User: The target is a YbaB/EbfC family nucleoid-associated protein from Nocardia brasiliensis: MTGSNAGSPADEMLRLLERQARDLTAVLAAAQSVEAEATDRRRAITVRVTADGVVRQVTIHPAGAALNHHELGELFVATTNQAFAQARSVADARMSEFHELRRQLADHMVAGNTAAGETFSTLTATLTGKVSPADAVPADEDPAPRPWSVFDT

The starting design is an 82-residue minibinder: MFFKFKNPKDARLARRLVRKLRRAARRAKRDPGLSWYGKLAALNDTYYDALREIRRRVRDDDDKLPILAIVYAALNVLLERL

Backbone model:
Amino acid sequence: MTGSNAGSPADEMLRLLERQARDLTAVLAAAQSVEAEATDRRRAITVRVTADGVVRQVTIHPAGAALNHHELGELFVATTNQAFAQARSVADARMSEFHELRRQLADHMVAGNTAAGETFSTLTATLTGKVSPADAVPADEDPAPRPWSVFDT
Amino acid sequence: MFFKFKNPKDARLARRLVRKLRRAARRAKRDPGLSWYGKLAALNDTYYDALREIRRRVRDDDDKLPILAIVYAALNVLLERL
């Protein structure tokens, strides 16, 4: 009696895309919470930075008391950049995992429906950078006569 | 290659949803209060709403897939540009 229409290929694809959108929300929240610490070679300073570049904490250790202002300032910049690179690397790795899952879903879309697969395959090949990379968003609202103008790059 | 819709209503829906995504991406890009991850989240929220609109407005399942393909391709383009 129930479940009569829930199993169509299009409904299944829509549910998978909805789940992917929810998973991206979780991935983004996790990426935003990523922090990293870095400490310089002399252990004079430790800096903790978020993946978005927000400095959360700086600790100047006893060994740092021997540094003049210029040395400490240069060390702060270098150590902050080191911590930021580490935090960003972790966050980017999590985003790469999501992008791989997105690609796998795109492959399922291609395999599951000929018309949709042809459309997606053509657009994806065009847009993923064999010729004109990510700057594919049209400059204006509706420049093209055909129903889709994303090809204008 | 352009995708040709059998029903002009579906083409208009697809175009409108892509336009909504583009506007959301523009708003996110110009919002100084959003981090890069916040910009992605704002775009993703608009995308999720677009999926729900397709589910609600397109009655024939066979007609959903072309719209989904276009909207998903547009999302991928916009994600690369944020």

Where does it sit?

Reply: Every structure and effect described here is a computed prediction, not a measurement. The binder's second and third helices lie along a target helix presenting Leu14, Leu17, Ala21, Leu24 and Leu28. Polar contacts border this hydrophobic strip: binder Asn44 hydrogen-bonds to target Thr25, and binder Arg55 pairs with target Glu18. Binder Tyr72 reaches between target Leu17 and Met109.

User: What happens with F2S, R15V and P66T?

Reply: Predicted affinity stays about level, so the start remains the parent sequence. Binder Val15, in helix 1, settles against target Val150, whereas the arginine only grazed Asp142 and Trp148. Binder loop residue 2 loses its faint contact, and Thr66 in helix 3 stays marginal. The pose moves, trading contacts without evident gain.

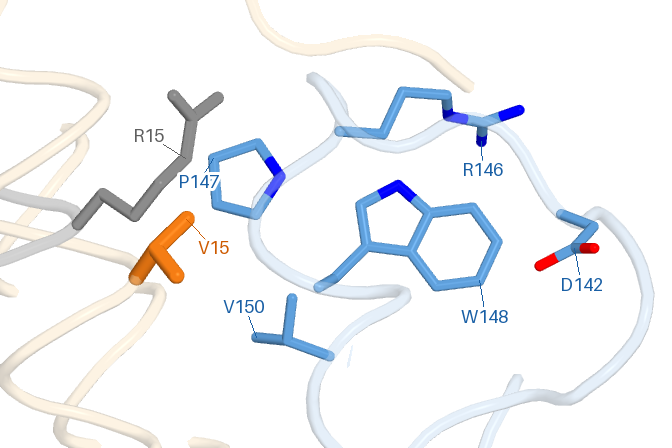
R15V, with the old side chain gray, the new one orange and target residues, including Asp142, Trp148 and Val150, blue. Throughout, dashed lines are the polar contacts of just the one model drawn; the discussion ignores those that don't recur across predictions.

User: And M1F, R22K and L78V?

Reply: These changes are predicted to be tolerated, but are not kept. The binder's first residue exchanges target Thr122 for Leu123 and Thr126, while Lys22 in helix 1 loses the arginine's contact with target Pro138. Binder position 78 has no lasting partner either way.

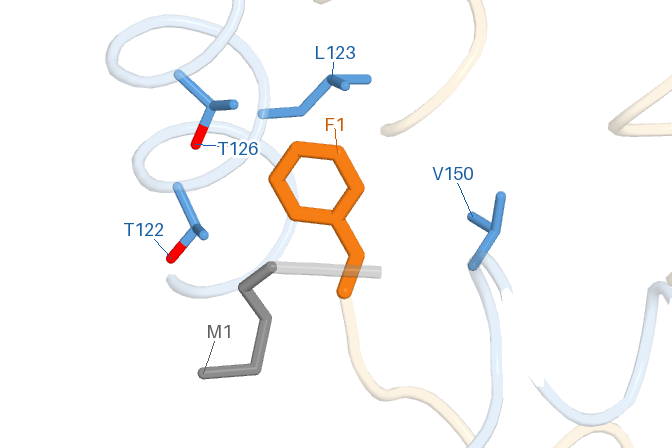
M1F beside target Thr122, Leu123 and Thr126.

User: What about R26M, N44G and Y48Q?

Reply: Predicted affinity falls, and the variant is dropped. In binder helix 2, Asn44 rested on target Ala21 and Leu24 and hydrogen-bonded to Thr25 and the Ala21 backbone. Glycine keeps almost none of this, and generally destabilizes helices. Binder Gln48 retains target Ala21 but loses the tyrosine's packing against Glu18, while binder position 26 stays peripheral. The helix 2 losses are the likely cause, though no change is isolated.

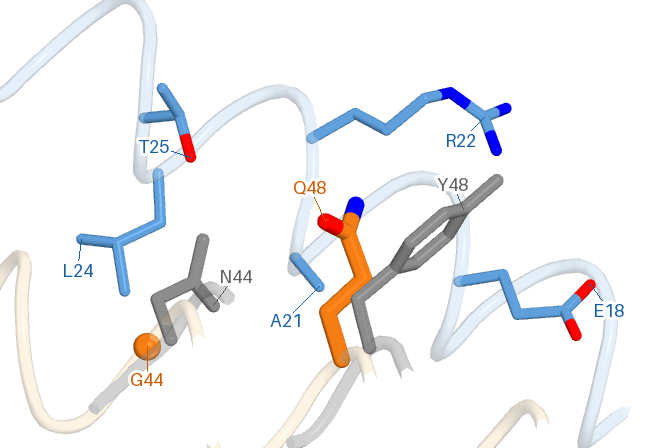
Y48Q and N44G with target Glu18, Ala21, Leu24 and Thr25.

User: How do N76Y, L78V and R81Y fare?

Reply: The variant is expected to bind about as well, and the parent sequence stands. All three lie in binder helix 3. Tyr76 gives up a hydrogen bond to target Arg102 but still lies against it and reaches Thr124, which may compensate. Binder Tyr81 only brushes target Thr128, and binder Val78 remains unengaged.

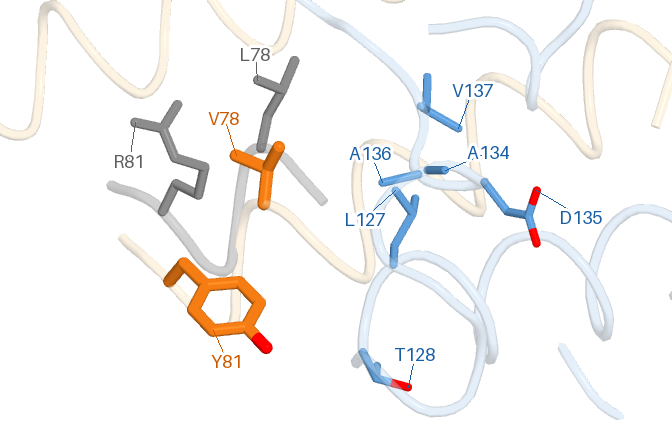
R81Y and L78V with target Leu127, Thr128 and Val137.

User: What does L75F do?

Reply: Predicted affinity rises, and this becomes the parent sequence. Leu75, in binder helix 3, had no consistent partner, whereas the larger ring lightly touches target Leu24 and Arg102. That alone explains little, but the binder also repositions: its Trp36 and Tyr37 now meet target Arg88, with Tyr37 adding a hydrogen bond, while its Phe3 and Tyr72 lose some packing. The extra bulk may favor a better seating overall.

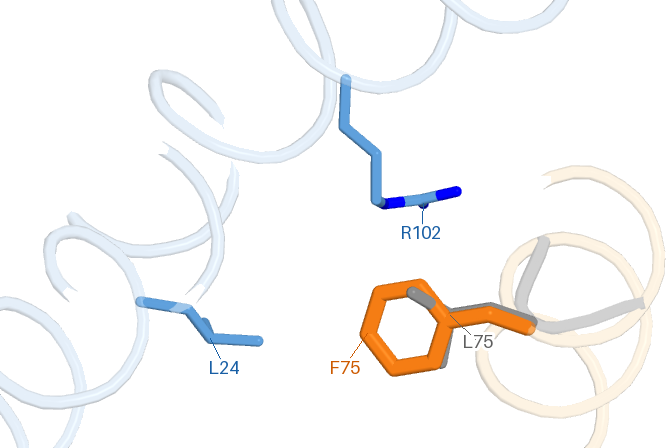
L75F near target Leu24 and Arg102, with the old binder laid onto the new pose.

User: What about L40Q, R52Q and D61Q?

Reply: This variant is expected to be a stronger binder, and all three changes carry forward. In binder helix 2, Gln40 preserves the leucine's packing against target Leu28 and adds a hydrogen bond to His99. Glutamine plausibly suits this spot because its stem packs while its amide bonds. Binder Gln52 hydrogen-bonds to target Glu18, where the arginine made no stable contact, and Gln61 in helix 3 only skims the target. The new bonds may explain the gain, but their shares cannot be separated.

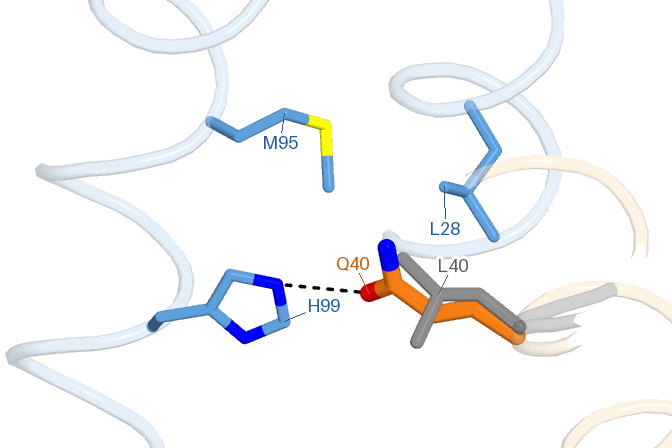
L40Q with target Leu28, Met95 and His99.

User: And V18G, R22H and K64M?

Reply: Predicted affinity holds steady, and none is kept. As the pose moves, binder positions 18 and 22 turn from target Leu123 toward Phe151 in the tail. Met64, in binder helix 3, still meets target Ala10 but cannot form the lysine's salt bridge to Asp11, suggesting that bridge is dispensable here.

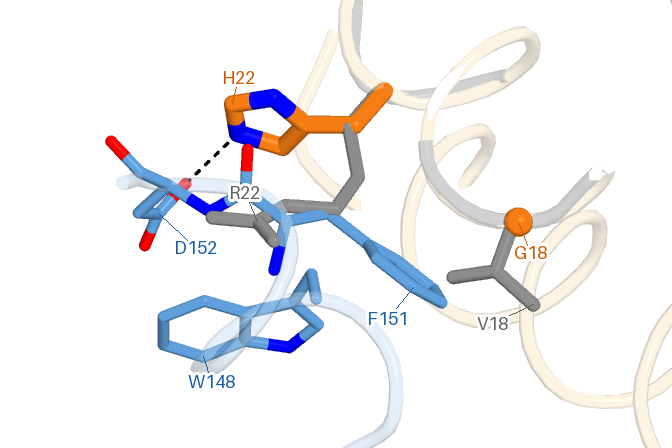
R22H and V18G near target Trp148, Phe151 and Asp152, with the old binder laid onto the new pose.

User: What does R22H do alone?

Reply: It is predicted to be tolerated, leaving the parent sequence in place. The histidine again lies against target Phe151 instead of Leu123, apparently an even exchange.

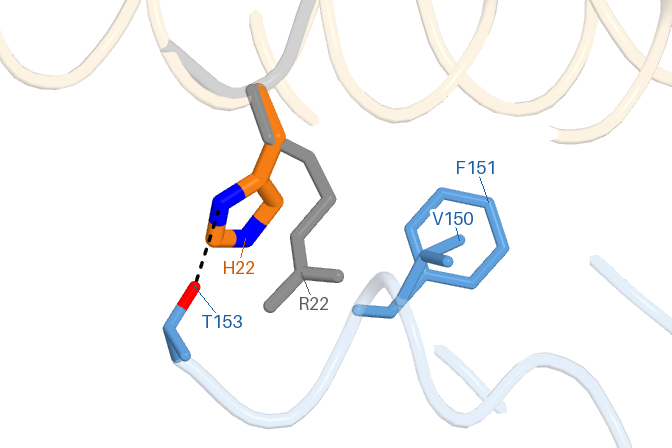
R22H near target Val150, Phe151 and Thr153, with the old binder superimposed on the new pose.

User: How about Q40R?

Reply: This change is predicted to be damaging, so binder Gln40 stays. Arginine still rests on target Leu28 but loses the hydrogen bond to His99. The binder shifts, and its Asn44 loses packing against target Ala21. A long, charged side chain probably fits here less well than a neutral amide, and new helix 3 contacts with target Phe120 and Leu123 do not make up for it.

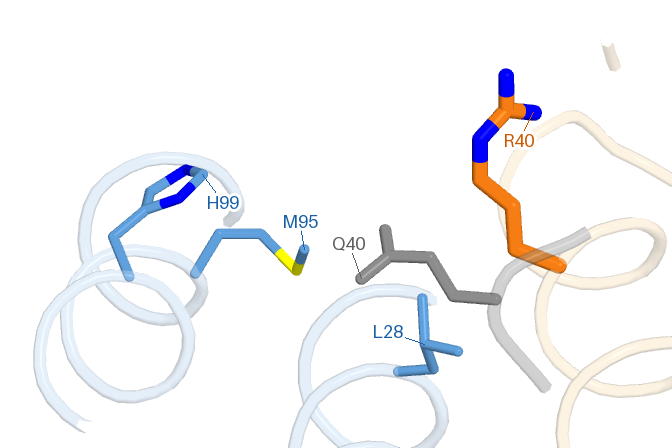
Q40R with target Leu28, Met95 and His99.

User: What happens with V18G, R22H and P66V?

Reply: Predicted affinity is essentially unchanged, as is the parent sequence. Binder His22 leaves target Leu123 for Val150 and Phe151, hydrogen-bonding to the Val150 backbone. Binder Gly18 and Val66 make only glancing contacts. Even this closer hold on the target's tail seems to bring no net benefit.

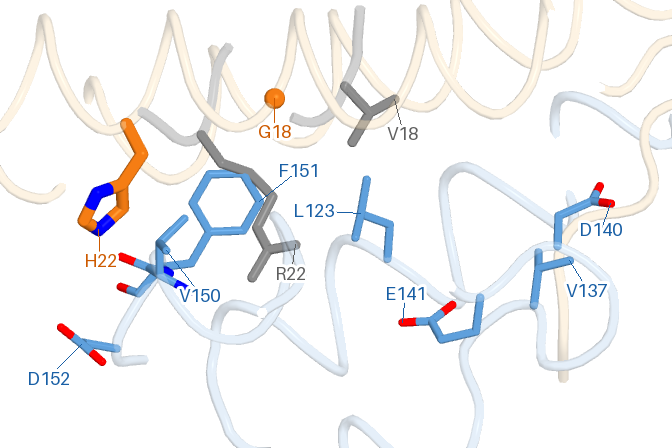
R22H and V18G with target Leu123, Val150 and Phe151.

User: And I70Y?

Reply: It is expected to be a comparable binder and is not adopted. In binder helix 3, Ile70 touched target Ala115, while the larger tyrosine reaches Thr119, Leu123 and Phe151. The accompanying shift costs contacts at binder Phe3, Arg22 and Ala69, possibly cancelling the gain.

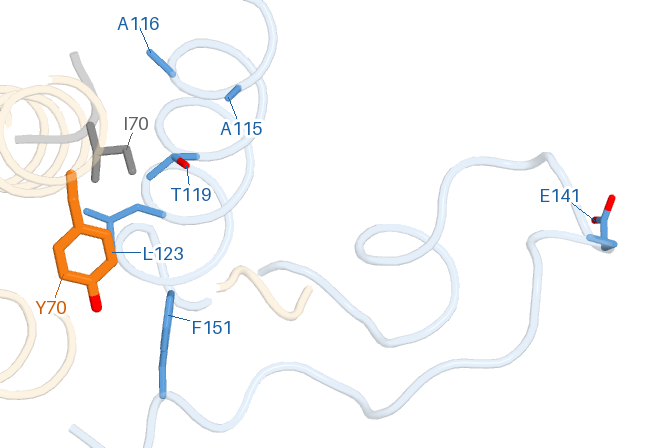
I70Y with target Ala115, Thr119, Leu123 and Phe151.

User: What does F2N do?

Reply: The change is predicted to be tolerated, but is not kept. Neither side chain at this binder loop position holds the target, which fits the indifference, although the pose moves.

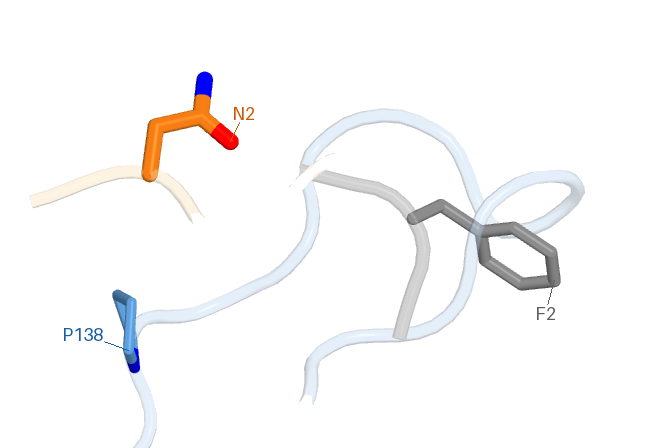
F2N near target Pro138, with the old binder laid onto the new pose.

User: And F2Y?

Reply: Predicted affinity remains similar, and binder Phe2 stays. The tyrosine just grazes target Ala139, Asp142 and Ala144, probably too lightly to matter.

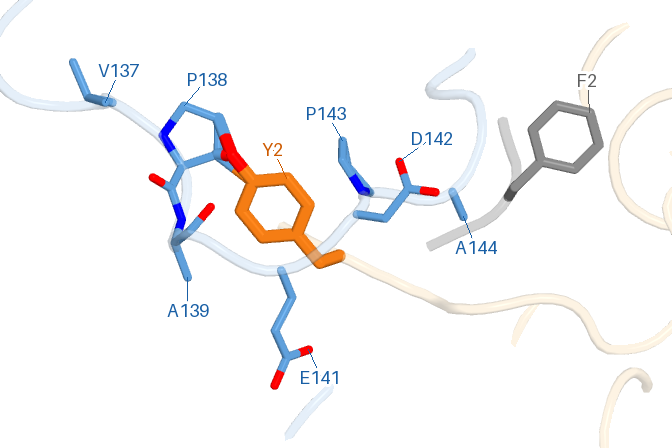
F2Y near target Ala139, Asp142 and Ala144, with the old binder superimposed on the new pose.

User: How does G38D fare?

Reply: It is predicted to be neutral and is left out. Gly38, in binder helix 2, scarcely reached target Gln32. Aspartate hydrogen-bonds to it, but also brings a negative charge close to target Asp52, and binder Ser35 loses its bond to that residue. These effects may offset one another.

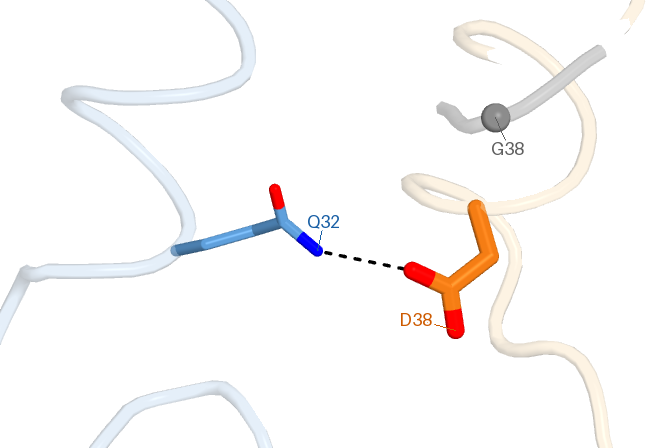
G38D beside target Gln32.

User: What about R15K?

Reply: Binding is expected to be much the same, so the parent sequence holds. Lysine keeps the positive charge in binder helix 1 and leans on target Val150, where the arginine had no regular partner. As with valine earlier, that contact appears to add little.

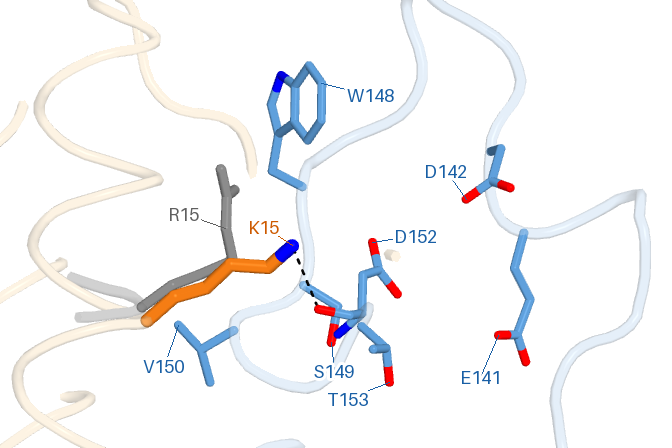
R15K with target Asp142, Trp148 and Val150.

User: What happens with K4I, N44D and A69R?

Reply: Together they are predicted to be tolerated, but none carries forward. Binder Asp44, similar in shape to asparagine, loses the bond to the target's Ala21 backbone yet still packs against Ala21 and Leu24 and bonds to Thr25. That may be why this variant holds up where the one with glycine does not. In binder helix 3, Arg69 trades target Asn113 for Met13 and adds a bond to the Met109 backbone. Binder loop position 4 stays unengaged.

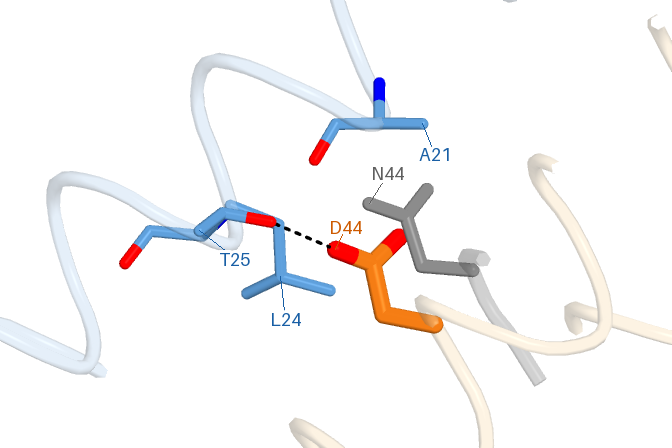
N44D with target Ala21, Leu24 and Thr25.

User: And R81A?

Reply: Predicted affinity hardly moves, and binder Arg81 is retained. Shortening this side chain at the end of helix 3 removes most of its contact with target Leu127. Either that contact matters little, or new packing elsewhere against target Trp148 and Val150 compensates.

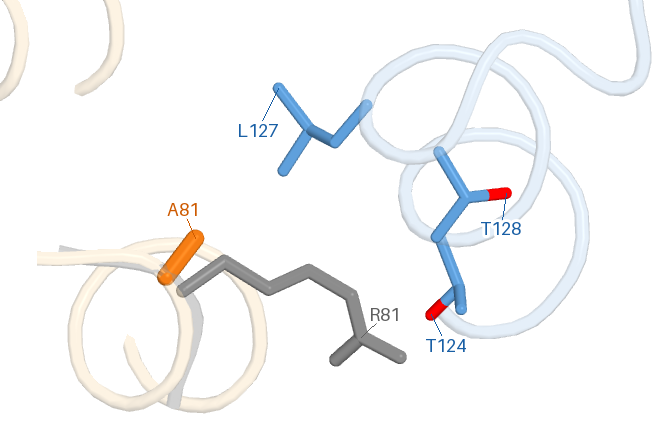
R81A with target Thr124, Leu127 and Thr128.

User: Which design is best overall?

Reply: The one carrying L40Q, R52Q, D61Q and L75F has a confidently modelled interface and is expected to be a stronger binder than the start: MFFKFKNPKDARLARRLVRKLRRAARRAKRDPGLSWYGKQAALNDTYYDALQEIRRRVRDQDDKLPILAIVYAAFNVLLERL

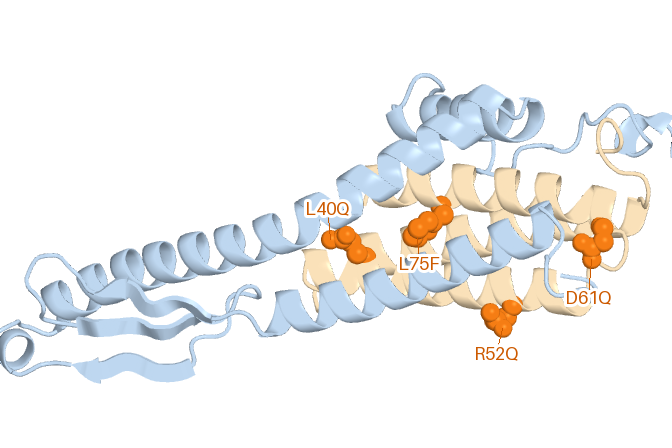
The whole final complex, with the target pale blue, the binder pale orange and side chains that differ from the start as orange spheres.

User: What does this target want from a binder?

Reply: The predictions favor hydrophobic packing from helices 2 and 3, edged with hydrogen bonds. Binder Tyr37, Leu51, Leu65, Leu68 and Tyr72 cover the target's nonpolar surface, though no variant tests them directly. At binder position 75, phenylalanine is preferred to leucine.

Along binder helix 2, they favor a neutral amide at 40 that reaches target His99, and a short polar side chain at 44 that bonds to target Thr25. Binder Tyr48, Gln52 and Arg55 surround target Glu18, although their individual contributions are unresolved.

They disfavor arginine at binder position 40, and the combination that strips down positions 44 and 48. Changes in the binder's opening loop, or extra contacts with the target's tail, bring no clear predicted gain.